A binder for this site has to cover an oily, largely helical patch while accommodating the charged side chains around its rim. The target is a DUF1858 domain-containing protein from Eubacteriales, possibly just one domain of it, and the binder is a nanobody. All structures and binding effects here are computed, and only experiments could confirm them.

Target: MIVLNEKVIDFNKTIYELCSSDQSISRILAEIGFTDILKLGMINTVGRFMTIPKGASLKKLDLNMVIQAFKEQGYVVIT

Starting nanobody: QVQLQESGGGLVQPGGSLRLSCIASGRVSSILATGWFRQVPGKERTFVSGIFFSDGSTYYVNSVKGRFTISRDRAKNTVYLQMNSLKPEDTAVYYCAAFVLDDPKDYWGQGTQVTVSS

This is the structural model for those sequences.
């Protein structure tokens, strides 16, 4: 098995796309405060057109704090 | 509590146009976004288009980009889906859904049929 040295998260993708490709993203988002958006029904509905920056804005969360949380988990963040 | 009512569906030939409406009533000030979804019999509901009420930003599934336009009339509590250049694969029941921040319940209309056939 080939394991990449770094994980990438593209904040331009939707929450649906991100959580479908990497289940750790949903756990990190829940720890940050995205809990409502992360229930399965919401991921499959509003999550199909919600991005992490949009969700942070709506939840009044500091996007820089969100970026740092993903960096602390080993992600390279694309904005 | 939010109630949604879709209208504007019908039978149209390929290349034709329809405009769907989604009228919201009840606690409409709590809605953060409205989305259009469509369902073909035997398949799950799929995303078509969405609009966020905070800044008017809009989103589309790739298969409808350039053909469909979502818009909102705040005064009428109505969200529209203008569907141009319709194709047979657009045939489905179209549902609008409203999403209320910090509310675990999704709010759905009853659906409106769109049929694109020659």
């Amino acid at each position: 098995m080939i394991v990449l040295n770094e994980k990438v998260i593209d904040f331009n993708k939707t929450i649906y796309e991100l959580c479908s490709s990497d289940q750790s993203i949903s756990r990190i988002l829940a720890e940050i405060g995205f809990t409502d958006i992360l229930k399965l029904g919401m991921i499959n509905t509003v999550g199909r057109f919600m991005t992490i920056p949009k969700g942070a804005s709506l939840k009044k969360l500091d996007l820089n704090m969100v970026i740092q949380a993903f960096k602390e988990q080993g992600y390279v963040v694309i904005t | 509590q939010v109630q949604l009512q879709e209208s504007g569906g019908g039978l149209v030939q390929p290349g034709g146009s329809l405009r769907l409406s989604c009228i919201a009533s009840g606690r409409v000030s709590s809605i953060l976004a409205t989305g259009w979804f469509r369902q073909v019999p035997g398949k799950e509901r799929t995303f078509v288009s969405g609009i966020f009420f905070s800044d008017g930003s809009t989103y589309y599934v790739n298969s409808v980009k350039g053909r469909f336009t979502i818009s909102r009339d705040r005064a009428k509590n109505t969200v529209y889906l203008q569907m141009n250049s319709l194709k047979p694969e657009d045939t489905a029941v179209y549902y609008c859904a409203a999403f209320v921040l910090d509310d675990p319940k999704d709010y759905w209309g009853q659906g409106t049929q769109v049929t694109v056939s020659s």

Numbering runs sequentially along each chain, not by an antibody scheme. Mutations are always in the nanobody, whose three binding loops are CDR1, CDR2 and CDR3. Each design is built from, and compared with, the best design so far.

## Position 35

Is Gly35Ile likely to hurt the interaction? Yes, the prediction is far worse. This CDR1 glycine only grazes target Phe49, and with isoleucine no reliable binding pose emerges. Glycine has no side chain, so it may be leaving room that the aromatic ring needs.

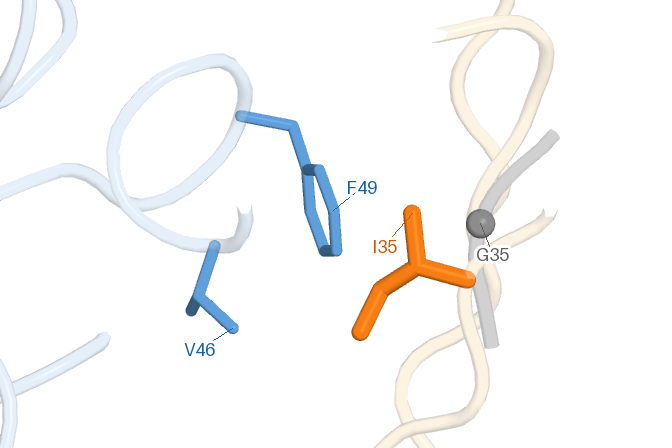
Gly35Ile near target Val46 and Phe49, with the old side chain gray, the new one orange and target residues blue. Each close-up shows one of several predicted models, with close polar atoms joined by dashes; some don't hold up in repeat predictions, and the text doesn't count them.

## Position 59

Should we expect Tyr59Leu to leave binding intact? No, predicted binding suffers greatly. The CDR2 tyrosine lies against target Phe49, whereas the leucine design cannot be placed with confidence. Leucine is oily too, but probably cannot replace a broad, flat ring.

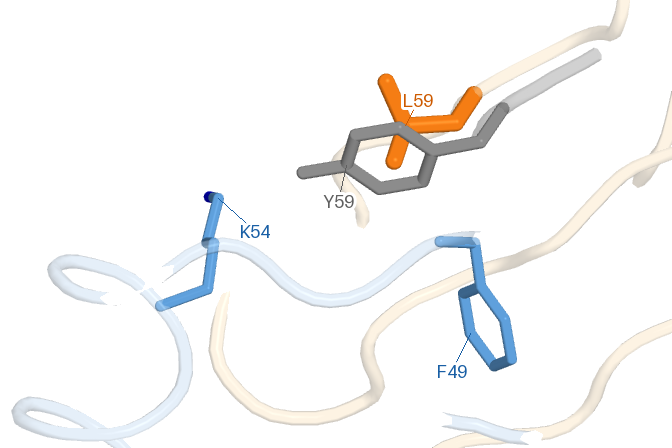
Tyr59Leu near target Phe49 and Lys54.

## Position 50

Would Gly50Tyr improve our binder? No, it is a large predicted setback. This CDR2 glycine also sits at the edge of target Phe49, and tyrosine leaves the pose uncertain. Crowding is the likely cause.

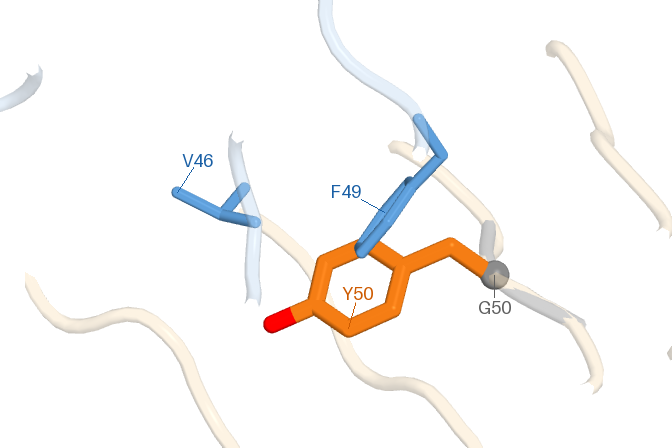
Gly50Tyr laid onto the earlier design's pose, near target Val46 and Phe49.

## Positions 52 and 102

Does Phe52Val + Asp102Arg help, hurt or do neither? It hurts badly in the model. Phe52 in CDR2 had touched target Val46, Phe49, Met50, Lys54 and Leu58. Asp102 in CDR3 had a salt bridge to target Lys59 and a backbone hydrogen bond to target Asp36, despite their like charges. No dependable pose remains, and either lost bulk or reversed charge could be responsible.

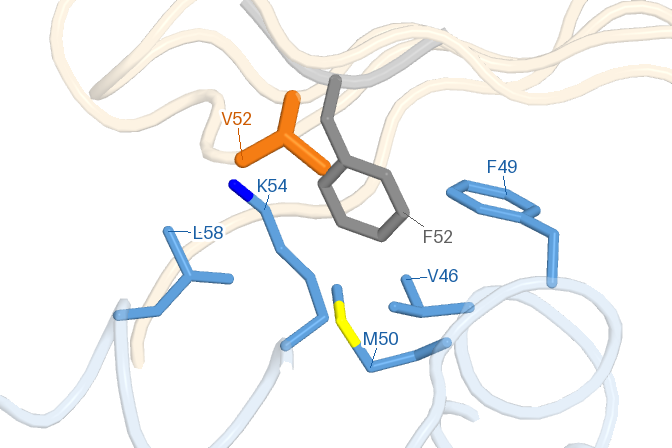
Phe52Val near target Val46, Phe49, Met50, Lys54 and Leu58.

## Position 54

Might Ser54Asp weaken the interaction? No, it is predicted to help. The CDR2 serine scarcely reached target Lys54 and Leu58, while aspartate forms a salt bridge with the first and rests against the second. That charge pairing seems to outweigh losing the hydrogen bond from binder Ser57 to the lysine and the contact of binder Phe99 with target Met42. The mutation is kept.

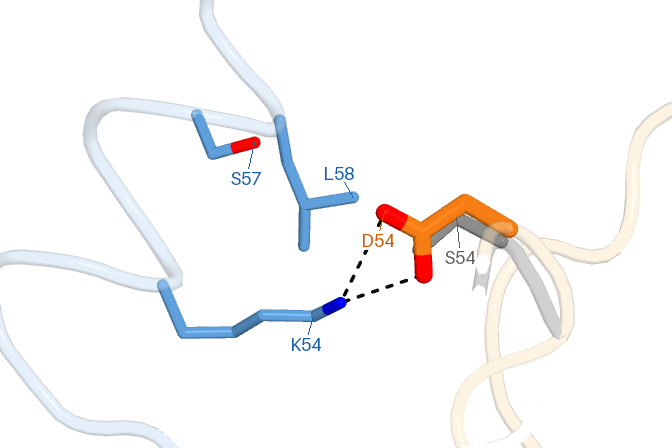
Ser54Asp near target Lys54, Ser57 and Leu58.

## Position 51

Will Ile51Met change binding? Hardly at all, by the computed estimate. Both side chains at this CDR2 position make only glancing contact with target Phe49. A salt bridge appears between binder Glu44 and target Arg48 without evident benefit, and isoleucine stays.

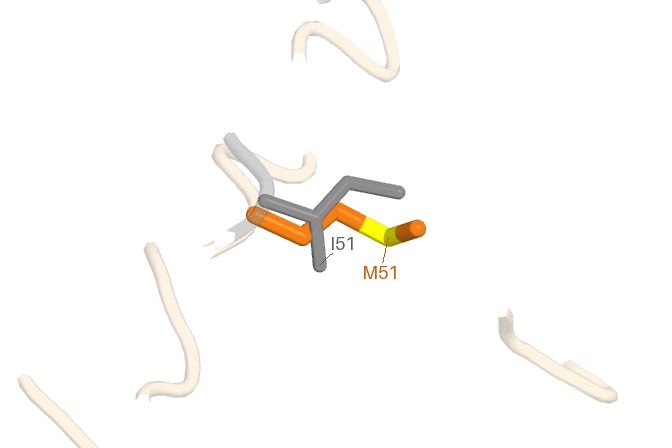
Ile51Met, with no target residue close enough to draw.

## Position 99

Would switching to Phe99His be an improvement? No, a predicted setback. The CDR3 phenylalanine covers target Thr45, Val46 and Phe49. Histidine keeps Val46 and reaches target Met42 but gives up the other two, while binder Leu101 leaves target Lys59. A polar ring may suit this oily surface poorly.

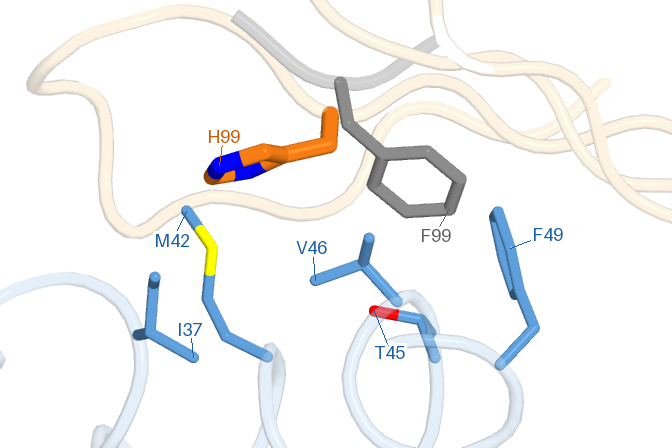
Phe99His near target Ile37, Met42, Thr45, Val46 and Phe49.

## Position 102

How would you rate Asp102Ser? The model rates it neutral. Serine makes no lasting target contact, so the salt bridge to target Lys59 and the hydrogen bond to target Asp36 both go. So does the repulsion from Asp36, which may balance the loss. Aspartate stays.

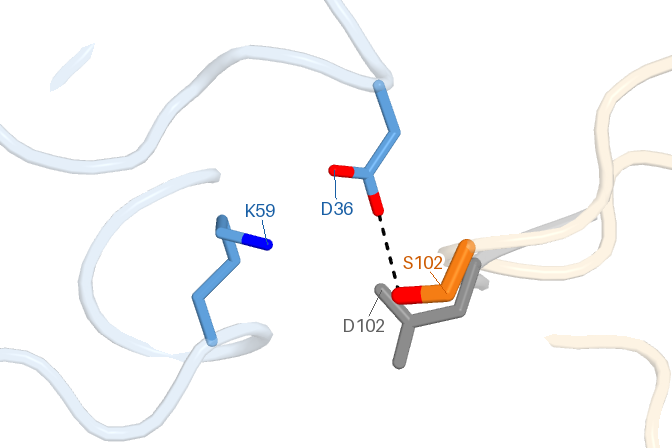
Asp102Ser near target Asp36 and Lys59.

## Position 106

Is Asp106Thr likely to do harm? No, it should help, according to the prediction. Both residues at this CDR3 position hydrogen-bond to target Thr45, but threonine also nestles against it, although binder Leu101 loses touch with target Lys59. A hydroxyl paired with a methyl group plausibly fits this partly oily spot better than a charge. Threonine is carried forward.

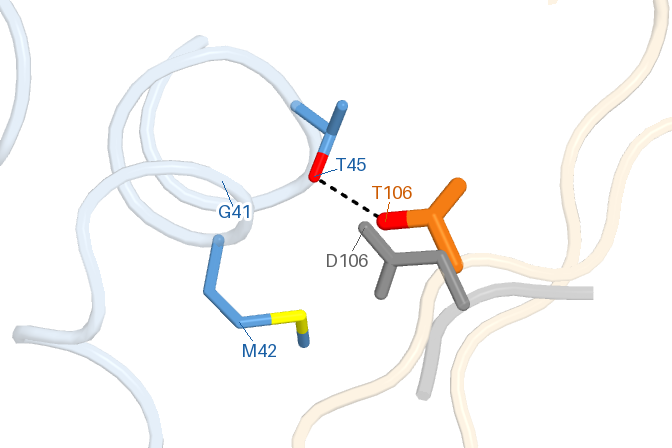
Asp106Thr near target Gly41, Met42 and Thr45.

## Positions 57 and 105

Should Ser57Asp + Lys105Arg leave binding as it is? No, predicted binding worsens. In CDR2, position 57 goes from brushing target Lys54 to forming a salt bridge with it. In CDR3, arginine skims target Met42 just as lysine did. The contacts do not explain the decline. Another acid beside binder Asp54 and Asp55 may concentrate too much charge, but neither mutation is tested alone.

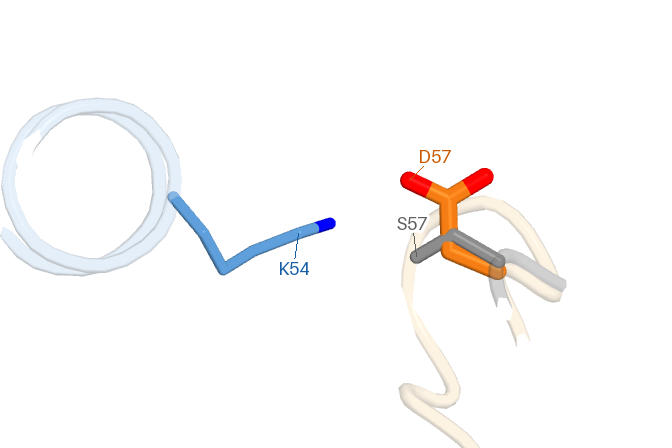
Ser57Asp near target Lys54.

## Position 52

Would Phe52Leu give us a better binder? No, the model shows a large setback. Leucine retains target Phe49, Met50 and Lys54 but loses Val46 and Leu58. Binder Asp54 also loses its salt bridge to the lysine, though binder Ser57 regains its hydrogen bond. Leucine seems too small to span the patch.

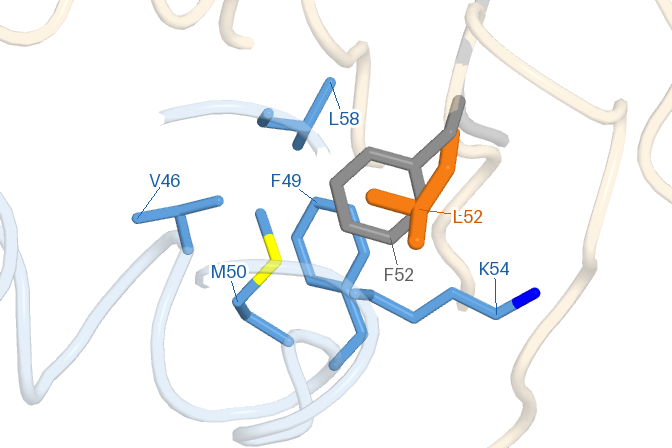
Phe52Leu near target Val46, Phe49, Met50, Lys54 and Leu58.

## Position 52 again

Is Phe52Trp helpful, harmful or neutral? Neutral, as modelled. Tryptophan keeps all of phenylalanine's partners and adds a hydrogen bond to the backbone of target Phe49, while binder Asp54 slips off target Leu58. Either large ring appears able to cover this surface, and phenylalanine stays.

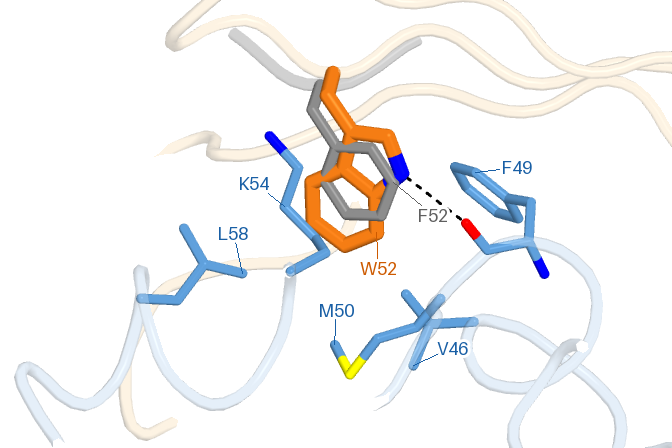
Phe52Trp near target Val46, Phe49, Met50, Lys54 and Leu58.

## Position 35 again

Could Gly35Thr hurt the interaction? Yes, the predicted damage is large. Threonine presses on target Phe49, which glycine merely grazed, but binder Ala33 and Phe99 lose that ring and binder Thr106 loses its hydrogen bond to target Thr45. A regained backbone hydrogen bond from binder Asp102 to target Asp36 does not compensate. As with isoleucine, the side chain probably takes up needed space.

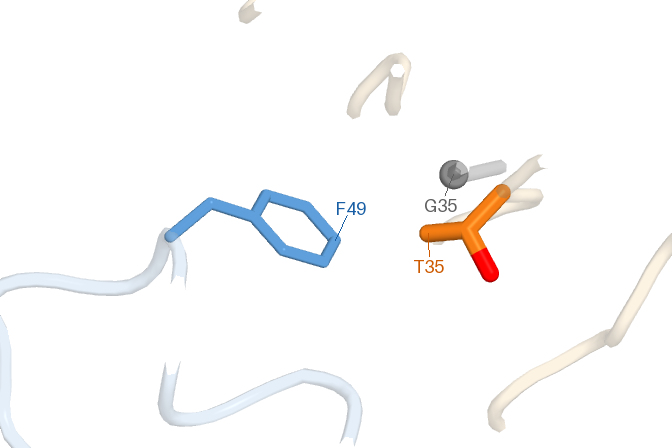
Gly35Thr near target Phe49.

## Position 99 again

Can we expect Phe99Leu to preserve binding? No, the computed result is far worse. In the best design so far, phenylalanine meets target Met42, Thr45, Val46 and Phe49. Leucine holds only Val46, suggesting that oiliness alone is not enough here.

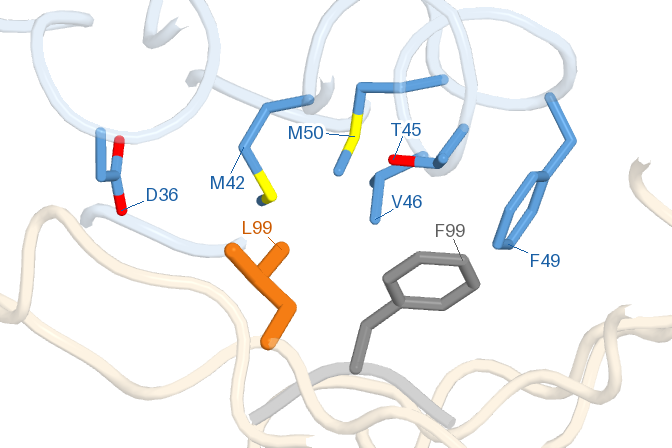
Phe99Leu near target Asp36, Met42, Thr45, Val46, Phe49 and Met50.

## Positions 99 and 104

Would Phe99Val + Pro104Ala be a step forward? Yes, a predicted improvement, and both are kept. Valine holds target Met42 and Val46 but releases Thr45 and Phe49. Alanine keeps proline's contact with target Lys39 and adds target Asp36.

Elsewhere in CDR3, Leu101 reaches target Asp36 and Thr106 gains a hydrogen bond to the backbone of target Gly41. Binder Asp102 sheds both its repulsion from Asp36 and its salt bridge to target Lys59. The loop may settle differently with smaller residues, but neither mutation can be credited alone.

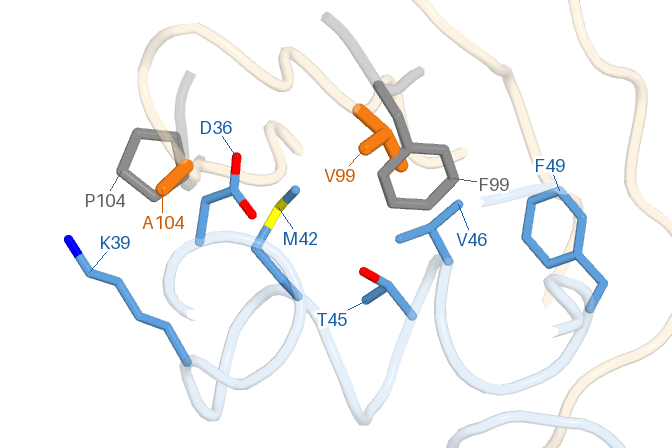
Phe99Val + Pro104Ala near target Asp36, Lys39, Met42, Thr45, Val46 and Phe49.

## Positions 34 and 52

Does Thr34Ile + Phe52Met help or hurt? It hurts, in the prediction. In CDR1, isoleucine loses threonine's faint contact with target Phe49. Methionine keeps target Phe49 and Lys54 but drops Val46, Met50 and Leu58, and binder Asp54 also leaves Leu58. The missing ring is the likelier cause, though this pair alone cannot prove it.

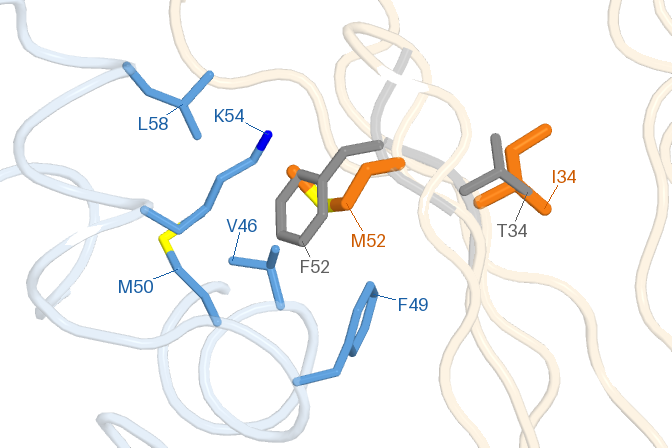
Thr34Ile + Phe52Met near target Val46, Phe49, Met50, Lys54 and Leu58.

## Position 34

Is Thr34Ile by itself likely to hurt? No, predicted binding stays about the same, and threonine is retained. Both residues only skirt target Phe49. This points to Phe52Met as the source of the previous loss.

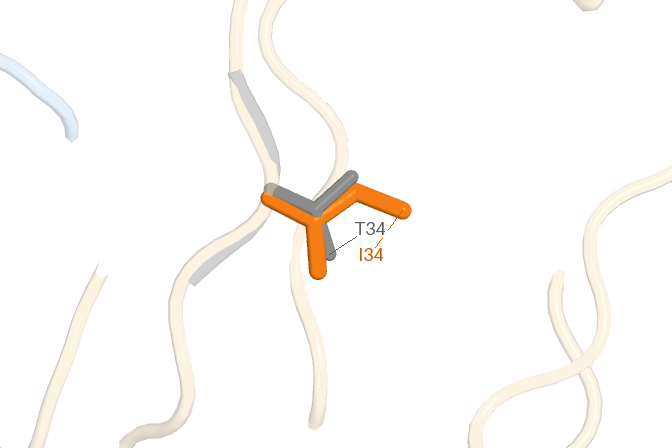
Thr34Ile, with no target residue close enough to draw.

## What the predictions favor

The best design overall carries Ser54Asp + Phe99Val + Pro104Ala + Asp106Thr. It has a confidently modelled interface and is predicted to bind far better than the start.

Final nanobody: QVQLQESGGGLVQPGGSLRLSCIASGRVSSILATGWFRQVPGKERTFVSGIFFDDGSTYYVNSVKGRFTISRDRAKNTVYLQMNSLKPEDTAVYYCAAVVLDDAKTYWGQGTQVTVSS

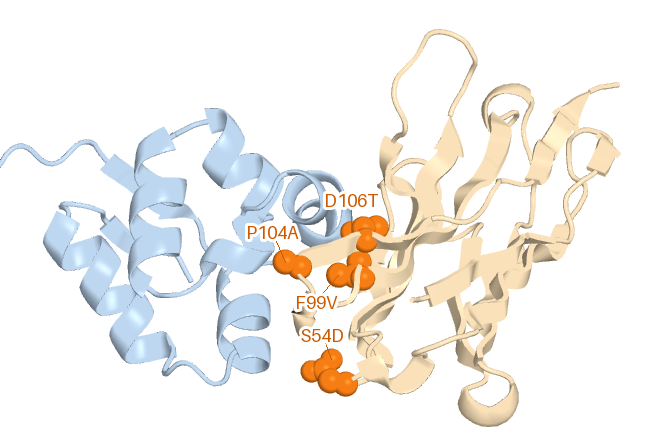
The final complex, with the target pale blue, the binder pale orange and side chains that differ from the start as orange spheres.

The predictions favor enclosing target Phe49 with binder Ala33, Phe47, Phe52 and Tyr59, while glycines at 35 and 50 leave room. Position 52 does best with a large aromatic ring that reaches from target Val46 to Leu58. Target Thr45 is met by binder framework residues Phe37 and Trp108 and by a small, neutral hydrogen-bonding residue at 106.

At the rim, the models favor binder aspartates at 54 and 55 facing target Lys54, whereas the salt bridge from binder 102 appears dispensable. In CDR3, valine at 99 is supported only together with alanine at 104.

The changes to avoid, on these predictions, are added bulk at binder positions 35 and 50, loss of the ring at 52 or 59, and histidine or leucine alone at 99. A further acid at 57 also deserves caution, since a new salt bridge does not guarantee a better prediction.